# Recognition of a DUF4430 domain-containing protein by a minibinder

The target is a DUF4430 domain-containing protein from Gobiidae.

Target sequence: MTPTIVFLLLPLLLLPEVRTKEYEFVPIEIKVVNSVKDTPAETFGASVVKGGILLGAMRRLMSSNIGFKFSIQEDEHFGPFLESVNGLSGSDRDHTYWELLVKTPTGETIRLDAGIGCYVPKAHEQIILNFNKW

Starting binder: MSEEAEELLDELEKALRFGRPKEASKVARELEELIKDNPELARNFKKIIRIYRGAQGGFGIKKFMKALRALFENADNLSEEKVEEIFEEVESQ

The two are predicted to dock like this:
Amino acid sequence: MTPTIVFLLLPLLLLPEVRTKEYEFVPIEIKVVNSVKDTPAETFGASVVKGGILLGAMRRLMSSNIGFKFSIQEDEHFGPFLESVNGLSGSDRDHTYWELLVKTPTGETIRLDAGIGCYVPKAHEQIILNFNKW
Amino acid sequence: MSEEAEELLDELEKALRFGRPKEASKVARELEELIKDNPELARNFKKIIRIYRGAQGGFGIKKFMKALRALFENADNLSEEKVEEIFEEVESQ
């Protein structure tokens, strides 16, 4: 009986160790601003996987159920576009959109040259989602 | 480059910057139709879009549009060497 028990245990012991993938996270803020109406801004603490894209951080923040929701419109050529934040959608008719900016830790605010599906935030950046006219 | 191509490229850049996906795709399809009889330009148009979508912040709208305009400026002379020169110059920006 001993050899049989060893045979059953040996295959189990030889299975490769399953490792959970551990991610390193970078702290950021996400700020929601409405430049079309004079409503209070909302600021959320968030995180992004190191080297990860902004869209991932936004999805993780939405999943936390702390009052941040968004939607995207997937484009066949150019990928995801930010469509709405907290129920407020951009509109071609009204000439409104969600402008993307970043405020650096040194206080400079610049317009992002990339969409939410492409931008890789740096630590302690404040990502600004600004409802604006064009 | 033709006036029509230049206008469509300007429209494409605006649509991308102002988050207008339906307009961006409409303009992209108009550009595809305009260039359908230029196989090298059509192939590189698709290639640069794939690079833009796959870049994780290293290839933004400015670099994308600069490369795309350079492809159209050189539409009648798109050798492999010329395309490599275009992409290298844009990446160095």

All structures and binding changes here are computed predictions, not laboratory measurements.

## Around the target's F78

The first candidate changes the binder's P to T at position 21 and R to Y at position 53. P21, in helix 2, rests against the target's Q73, D75 and F81. R53, in helix 3, forms a salt bridge with the target's E74, hydrogen-bonds to its E76 backbone and lies against its H77 and F78. The variant is predicted to be a much weaker binder than the starting design, which remains the working design. T21 keeps proline's neighbours, but Y53 retains only F78, suggesting that the lost polar contacts matter.

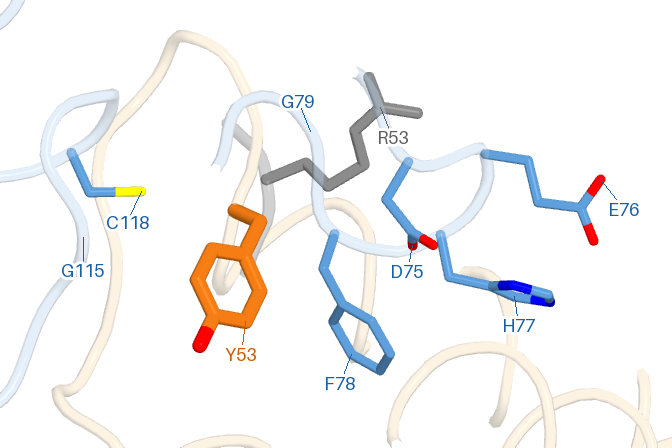
R to Y at position 53 near the target's E76, H77 and F78, with the old side chain gray, the new one orange and target residues blue. Dashes in these pictures mark polar contacts in a single prediction; a bond that most other predictions lack is treated as absent in the text.

Next come A to I at position 15 and F to H at position 64. A15, in helix 1, grazes the target's F81, while F64, in helix 4, meets its F78. This variant is expected to bind far less strongly than the working design. No reliable placement emerges, so contacts cannot explain the result.

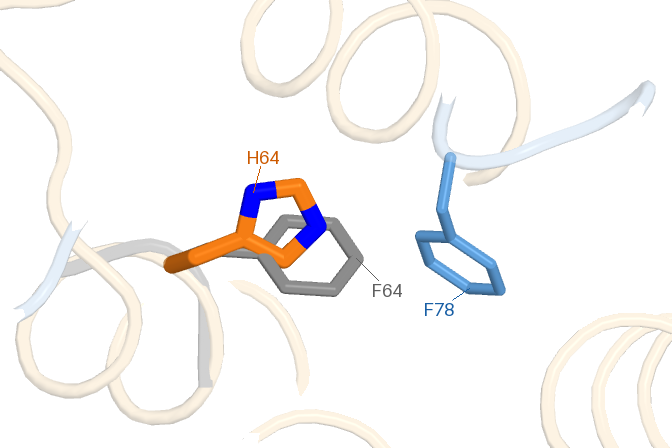
F to H at position 64 beside the target's F78.

## Facing the target's D75 and D113

One candidate combines F to Y at position 18, P to R at position 21 and I to Q at position 61. F18 lies on the target's Y97 and W134, and P21 on its Q73, D75 and F81. I61 touches the target's D113 and hydrogen-bonds to it through the backbone. Predicted binding improves, and this becomes the working design. Y18 and Q61 preserve the old contacts, while R21 adds a salt bridge to the target's D75, although the binder's R17 loses its bridge to D113. The new charge pair is a plausible contributor, but no substitution is tested alone.

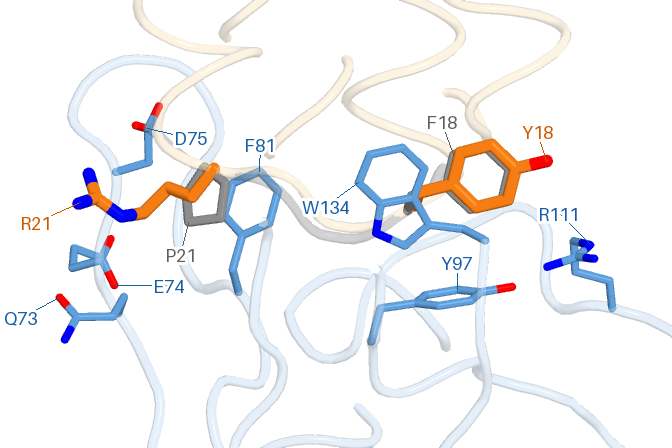
P to R at position 21 and F to Y at position 18, with the target's D75, F81, Y97 and W134.

The following candidate has R to M at position 21 and Q to N at position 61, where the old residues engage the target's D75 and D113 respectively. When these enter the working design, computed binding declines sharply. Neutral M21 gives up the salt bridge and contact with the target's Q73, while the shorter N61 keeps only the backbone-to-backbone bond. Either loss could be responsible.

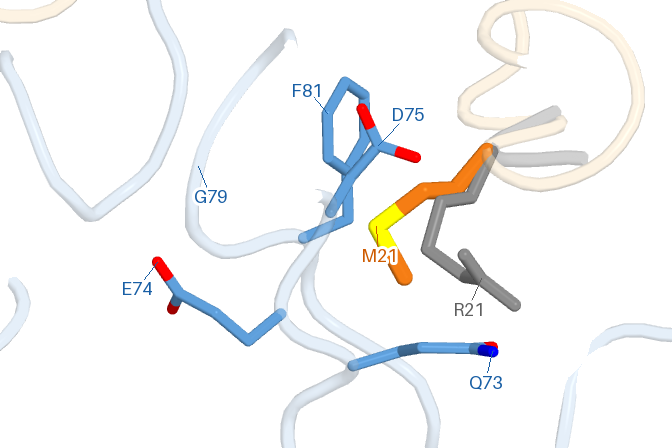
R to M at position 21 near the target's Q73, D75 and F81.

Another brings Y to W at position 18, R to N at position 53 and Q to H at position 61. The outgoing residues contact the target's Y97 and W134, its E74 to G79 stretch, and its D113, respectively. The predicted advantage goes heavily to the working design. The variant has no dependable docking position, leaving the cause unresolved.

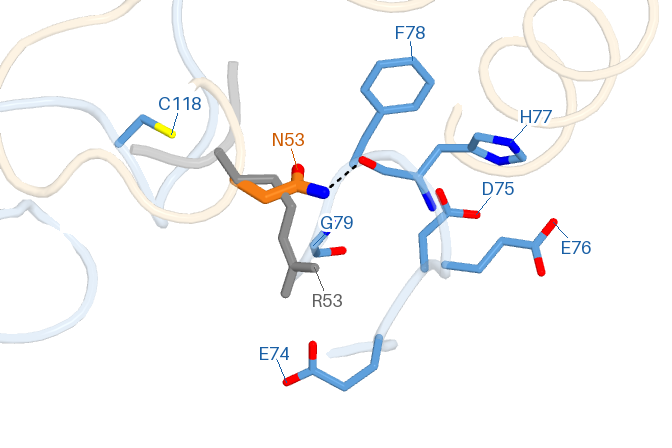
R to N at position 53 with the target's E74, E76, F78 and G79.

## The target's H77, D92 and W134

The next substitutions are A to Y at position 28 and I to V at position 49. From helices 2 and 3, both old residues touch the target's H77 and F78. The variant is a stronger predicted binder and becomes the working design. Y28 and V49 keep the same partners, although the binder's R29 and E32 lose polar contacts with the target's E76 and H77. Tyrosine may cover the target's rings more fully while the smaller valine makes room, but their effects are not separated.

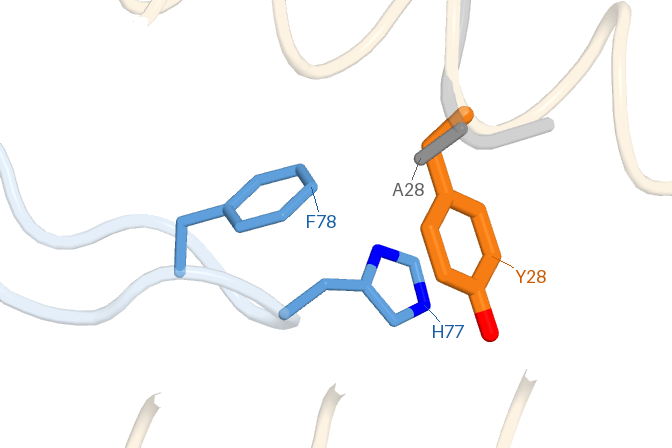
A to Y at position 28 beside the target's H77 and F78.

A further candidate carries R to Q at position 20, G to E at position 60 and K to P at position 62. The loop residue R20 pairs with the target's D92 and leans on its W134. G60 brushes the target's D113, to which the K62 backbone donates a hydrogen bond. The variant is computed to bind less strongly than the working design. The binder shifts, Q20 loses the salt bridge, and P62, lacking an amide hydrogen, loses the backbone bond. E60 also brings negative charge near the target's D113, so several causes are plausible.

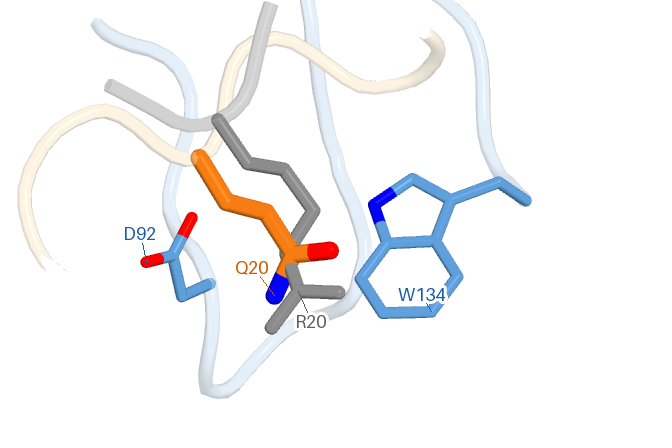
R to Q at position 20 with the target's D92 and W134.

Y to K at position 18 is then paired with R to K at position 53. Y18 rests on the target's Y97 and W134, while R53 spans its E74, E76, F78 and G79. Predicted binding deteriorates greatly. K18 keeps its neighbours and hydrogen-bonds to the target's Y97, but sits near its like-charged R111. K53 loses the target's E74 and F78, suggesting that charge alone cannot replace arginine's reach and flat end group.

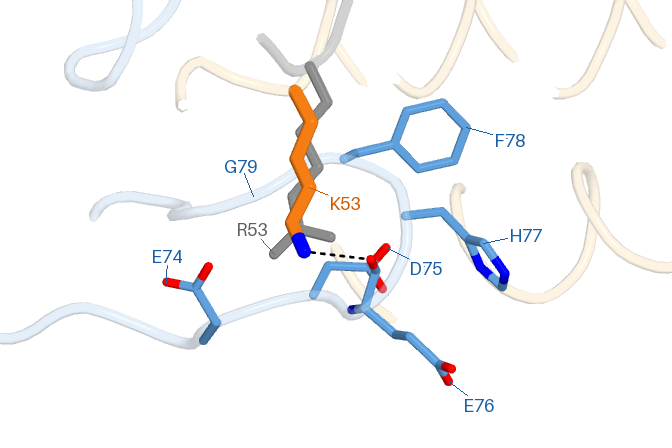
R to K at position 53 near the target's E74, E76 and F78.

With R to W at position 20 and Q to Y at position 61, a candidate replaces residues that contact the target's D92 and W134, and its D113. Modelled binding falls steeply from that of the working design. W20 touches only the target's W134, and hydrogen bonding from binder positions 61 and 62 to D113 thins. Aromatic bulk seems a poor exchange for these polar contacts.

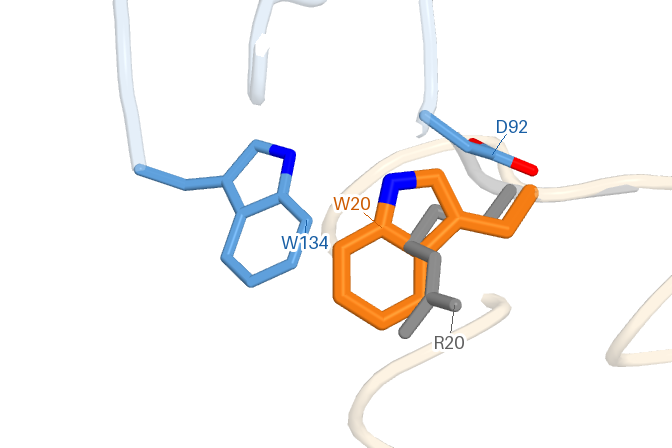
R to W at position 20 beside the target's D92 and W134.

The next candidate introduces Y to K at position 18, R to K at position 20 and R to P at position 21. Y18 lies on the target's Y97 and W134, and the arginines pair with its D92 and D75. R21 now also hydrogen-bonds to the target's Q73. The comparison strongly favors the working design in predicted binding. K20 keeps its salt bridge, but P21 makes neither polar contact, and the binder's G57 loses its backbone bond to the target's C118. Preserving the D92 pairing is apparently not enough.

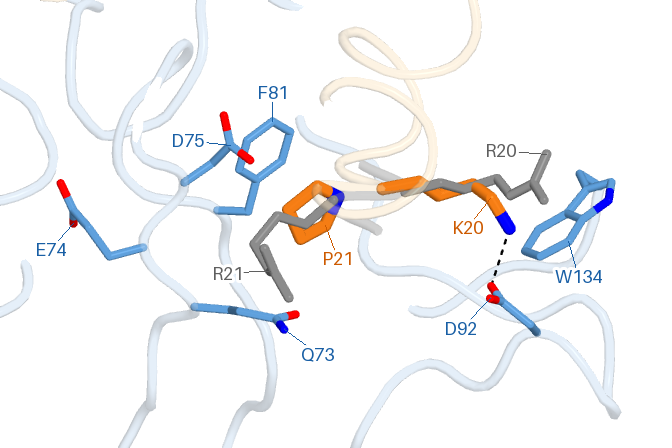
R to P at position 21 and R to K at position 20, with the target's Q73, D75, D92 and W134.

## The binder's second helix and the loop before helix 4

Here the substitutions are L to V at position 12, Q to L at position 56 and Q to R at position 61. The old residues touch the target's F78, I53 and D113, respectively. The variant is predicted to be a much weaker binder than the working design. V12 still reaches F78, but the binder shifts, L56 bonds to the target's G115 backbone, and R61 trades its backbone bonds for a salt bridge with D113. The binder's G57 also releases the target's C118. The new contacts probably cannot make up for the original backbone alignment.

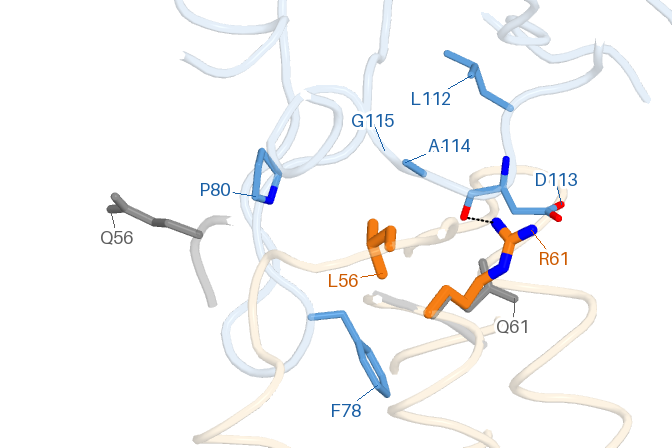
Q to L at position 56 and Q to R at position 61 near the target's D113 and G115, with the old binder superimposed on the new pose.

Then come R to K at position 21 and G to R at position 60. R21 contacts the target's Q73, D75 and F81, while G60 skims its D113. This variant is expected to bind less strongly than the working design. K21 preserves the salt bridge but not the hydrogen bond to Q73, and R60 reaches the target's C118. The binder's V49, Y52 and R53 all lose the target's F78, which may outweigh new contacts elsewhere.

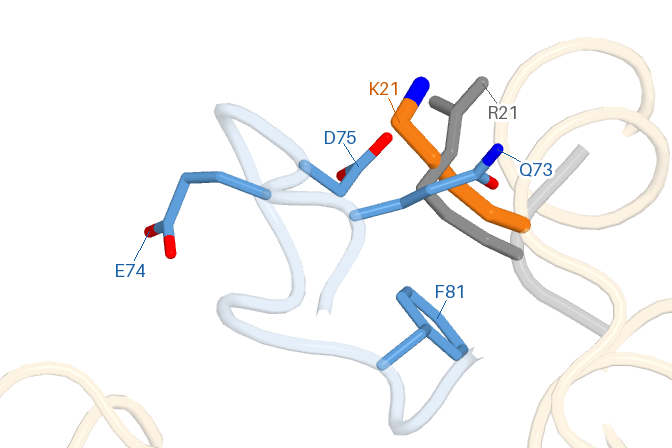
R to K at position 21 with the target's Q73, D75 and F81.

Another candidate has Y to D at position 28 and K to A at position 62. Y28 covers the target's H77 and F78, and K62 lies against its D113. Computed binding deteriorates markedly. D28 gains a hydrogen bond to H77 and A62 keeps its backbone bond, but the binder shifts and its R53 leaves the target's F78 and G79. A carboxylate is probably an unsuitable neighbour for the nonpolar F78, though the shortening at position 62 may also count.

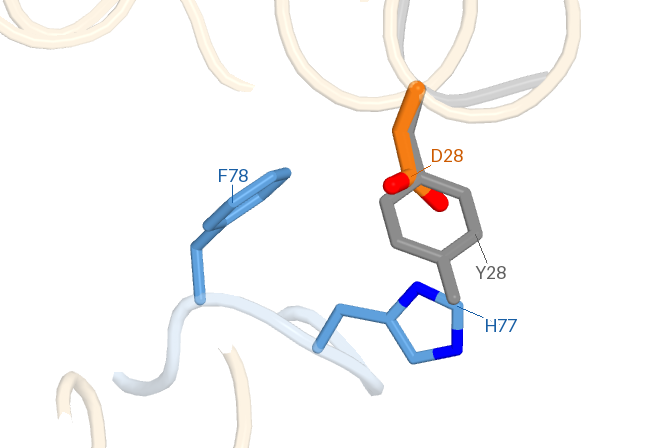
Y to D at position 28 beside the target's H77 and F78.

R to Y at position 21 next accompanies V to Y at position 49. R21 pairs with the target's D75, and V49 touches its H77 and F78. With these in the working design, predicted binding declines severely. Y21 spreads over the target's F78 to F81 without a salt bridge, while Y49 bonds to its H77 backbone and leaves F78. The binder's R53 loses the target's E74 and E76, perhaps through crowding by the new rings.

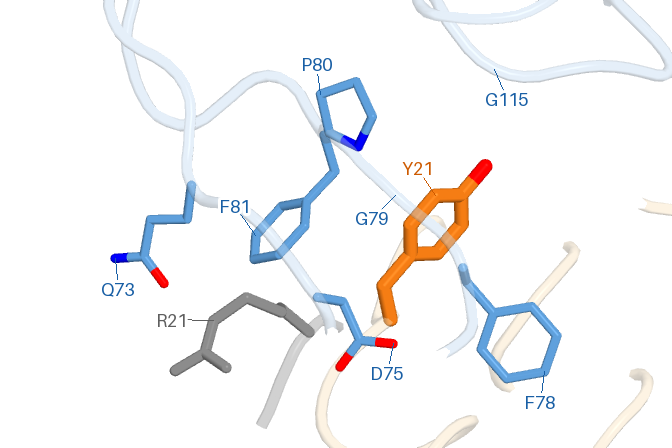
R to Y at position 21 near the target's D75, F78, P80 and F81.

## Helix faces and flanking loops

One candidate joins L to F at position 12, S to E at position 25 and Y to M at position 28. L12 and Y28 meet the target's F78, while S25 scarcely reaches its D75. The working design holds a large predicted advantage. The variant cannot be placed with confidence, so repulsion between E25 and the target's D75 is only a conjecture.

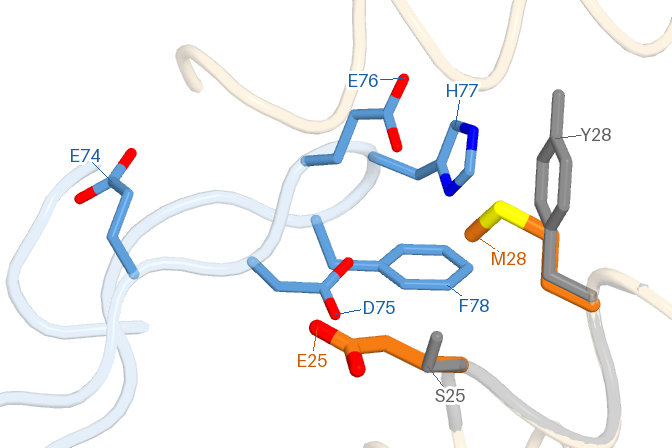
Y to M at position 28 and S to E at position 25 near the target's D75, H77 and F78, with the variant overlaid on the earlier pose.

The next has R to W at position 21, G to M at position 57 and Q to K at position 61. R21 pairs with the target's D75, while the G57 and Q61 backbones bond to its C118 and D113. The variant is a far weaker predicted binder than the working design. K61 maintains its hold, but W21 loses D75 and M57 makes no lasting contact. The loop may depend on glycine's flexibility, although the missing salt bridge could also explain the result.

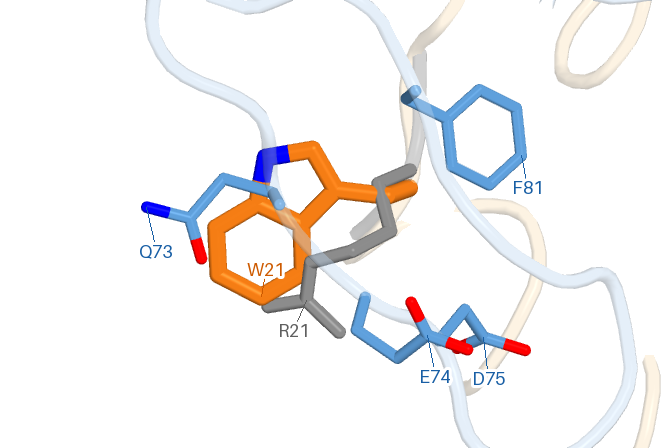
R to W at position 21 with the target's Q73, D75 and F81.

Two loop substitutions follow, R to F at position 20 and A to V at position 55. R20 engages the target's D92 and W134, and A55 lightly touches its G117 and C118. The variant is modelled to bind much less strongly than the working design. F20 retains only W134, V55 grazes the target's I53, and the binder's G57 loses its bond to C118. Both the lost charge pair and a disturbed loop may contribute.

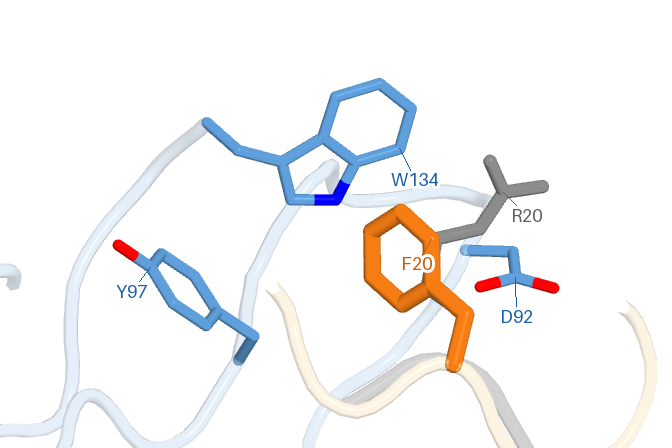
R to F at position 20 near the target's D92, Y97 and W134.

A further candidate combines L to Y at position 12, Y to M at position 52 and R to H at position 53. All the old residues contact the target's F78, and R53 also holds its E74 and E76. Predicted binding deteriorates sharply. No trustworthy arrangement emerges to show which substitution is responsible.

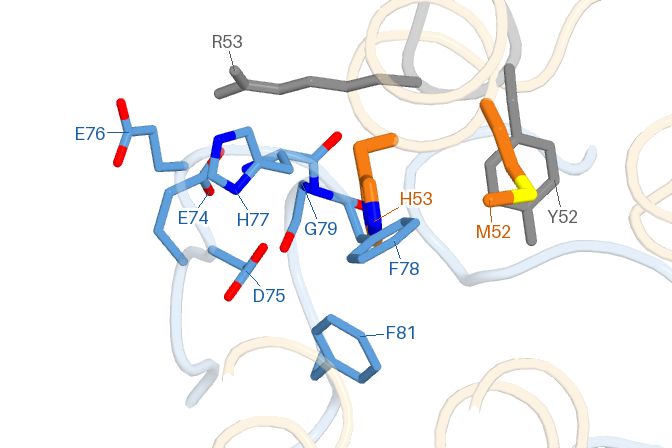
R to H at position 53 and Y to M at position 52 near the target's E74, E76 and F78, with the variant overlaid on the earlier pose.

## The interface as a whole

The best design carries Y18, R21, Y28, V49 and Q61. It is predicted to bind far better than the starting binder, with a confidently modelled interface.

Final binder: MSEEAEELLDELEKALRYGRRKEASKVYRELEELIKDNPELARNFKKIVRIYRGAQGGFGQKKFMKALRALFENADNLSEEKVEEIFEEVESQ

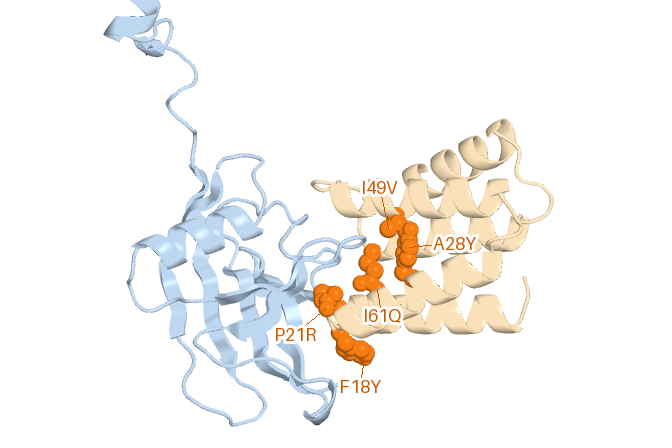
The final complex, with the target pale blue, the binder pale orange and side chains that differ from the start as orange spheres.

The predictions favor a largely nonpolar pocket for the target's F78, built from the binder's L12, L16, A24, Y28, V49, Y52 and F64. Beside it, they favor binder arginines at position 20 for the target's D92, at 21 for its D75 and Q73, and at 53 for its E74 and E76 backbone. Tyrosine at binder position 18 suits the target's Y97 and W134. Glycine at binder position 57, glutamine at 61 and lysine at 62 support backbone hydrogen bonds to the target's C118 and D113.

The predictions disfavor replacing those arginines, even with lysine, and adding positive charge at binder position 18, an acid at 28, a large ring at 49 or bulk in the loop around 57. Because every candidate changes several residues, these preferences are inferences from combinations.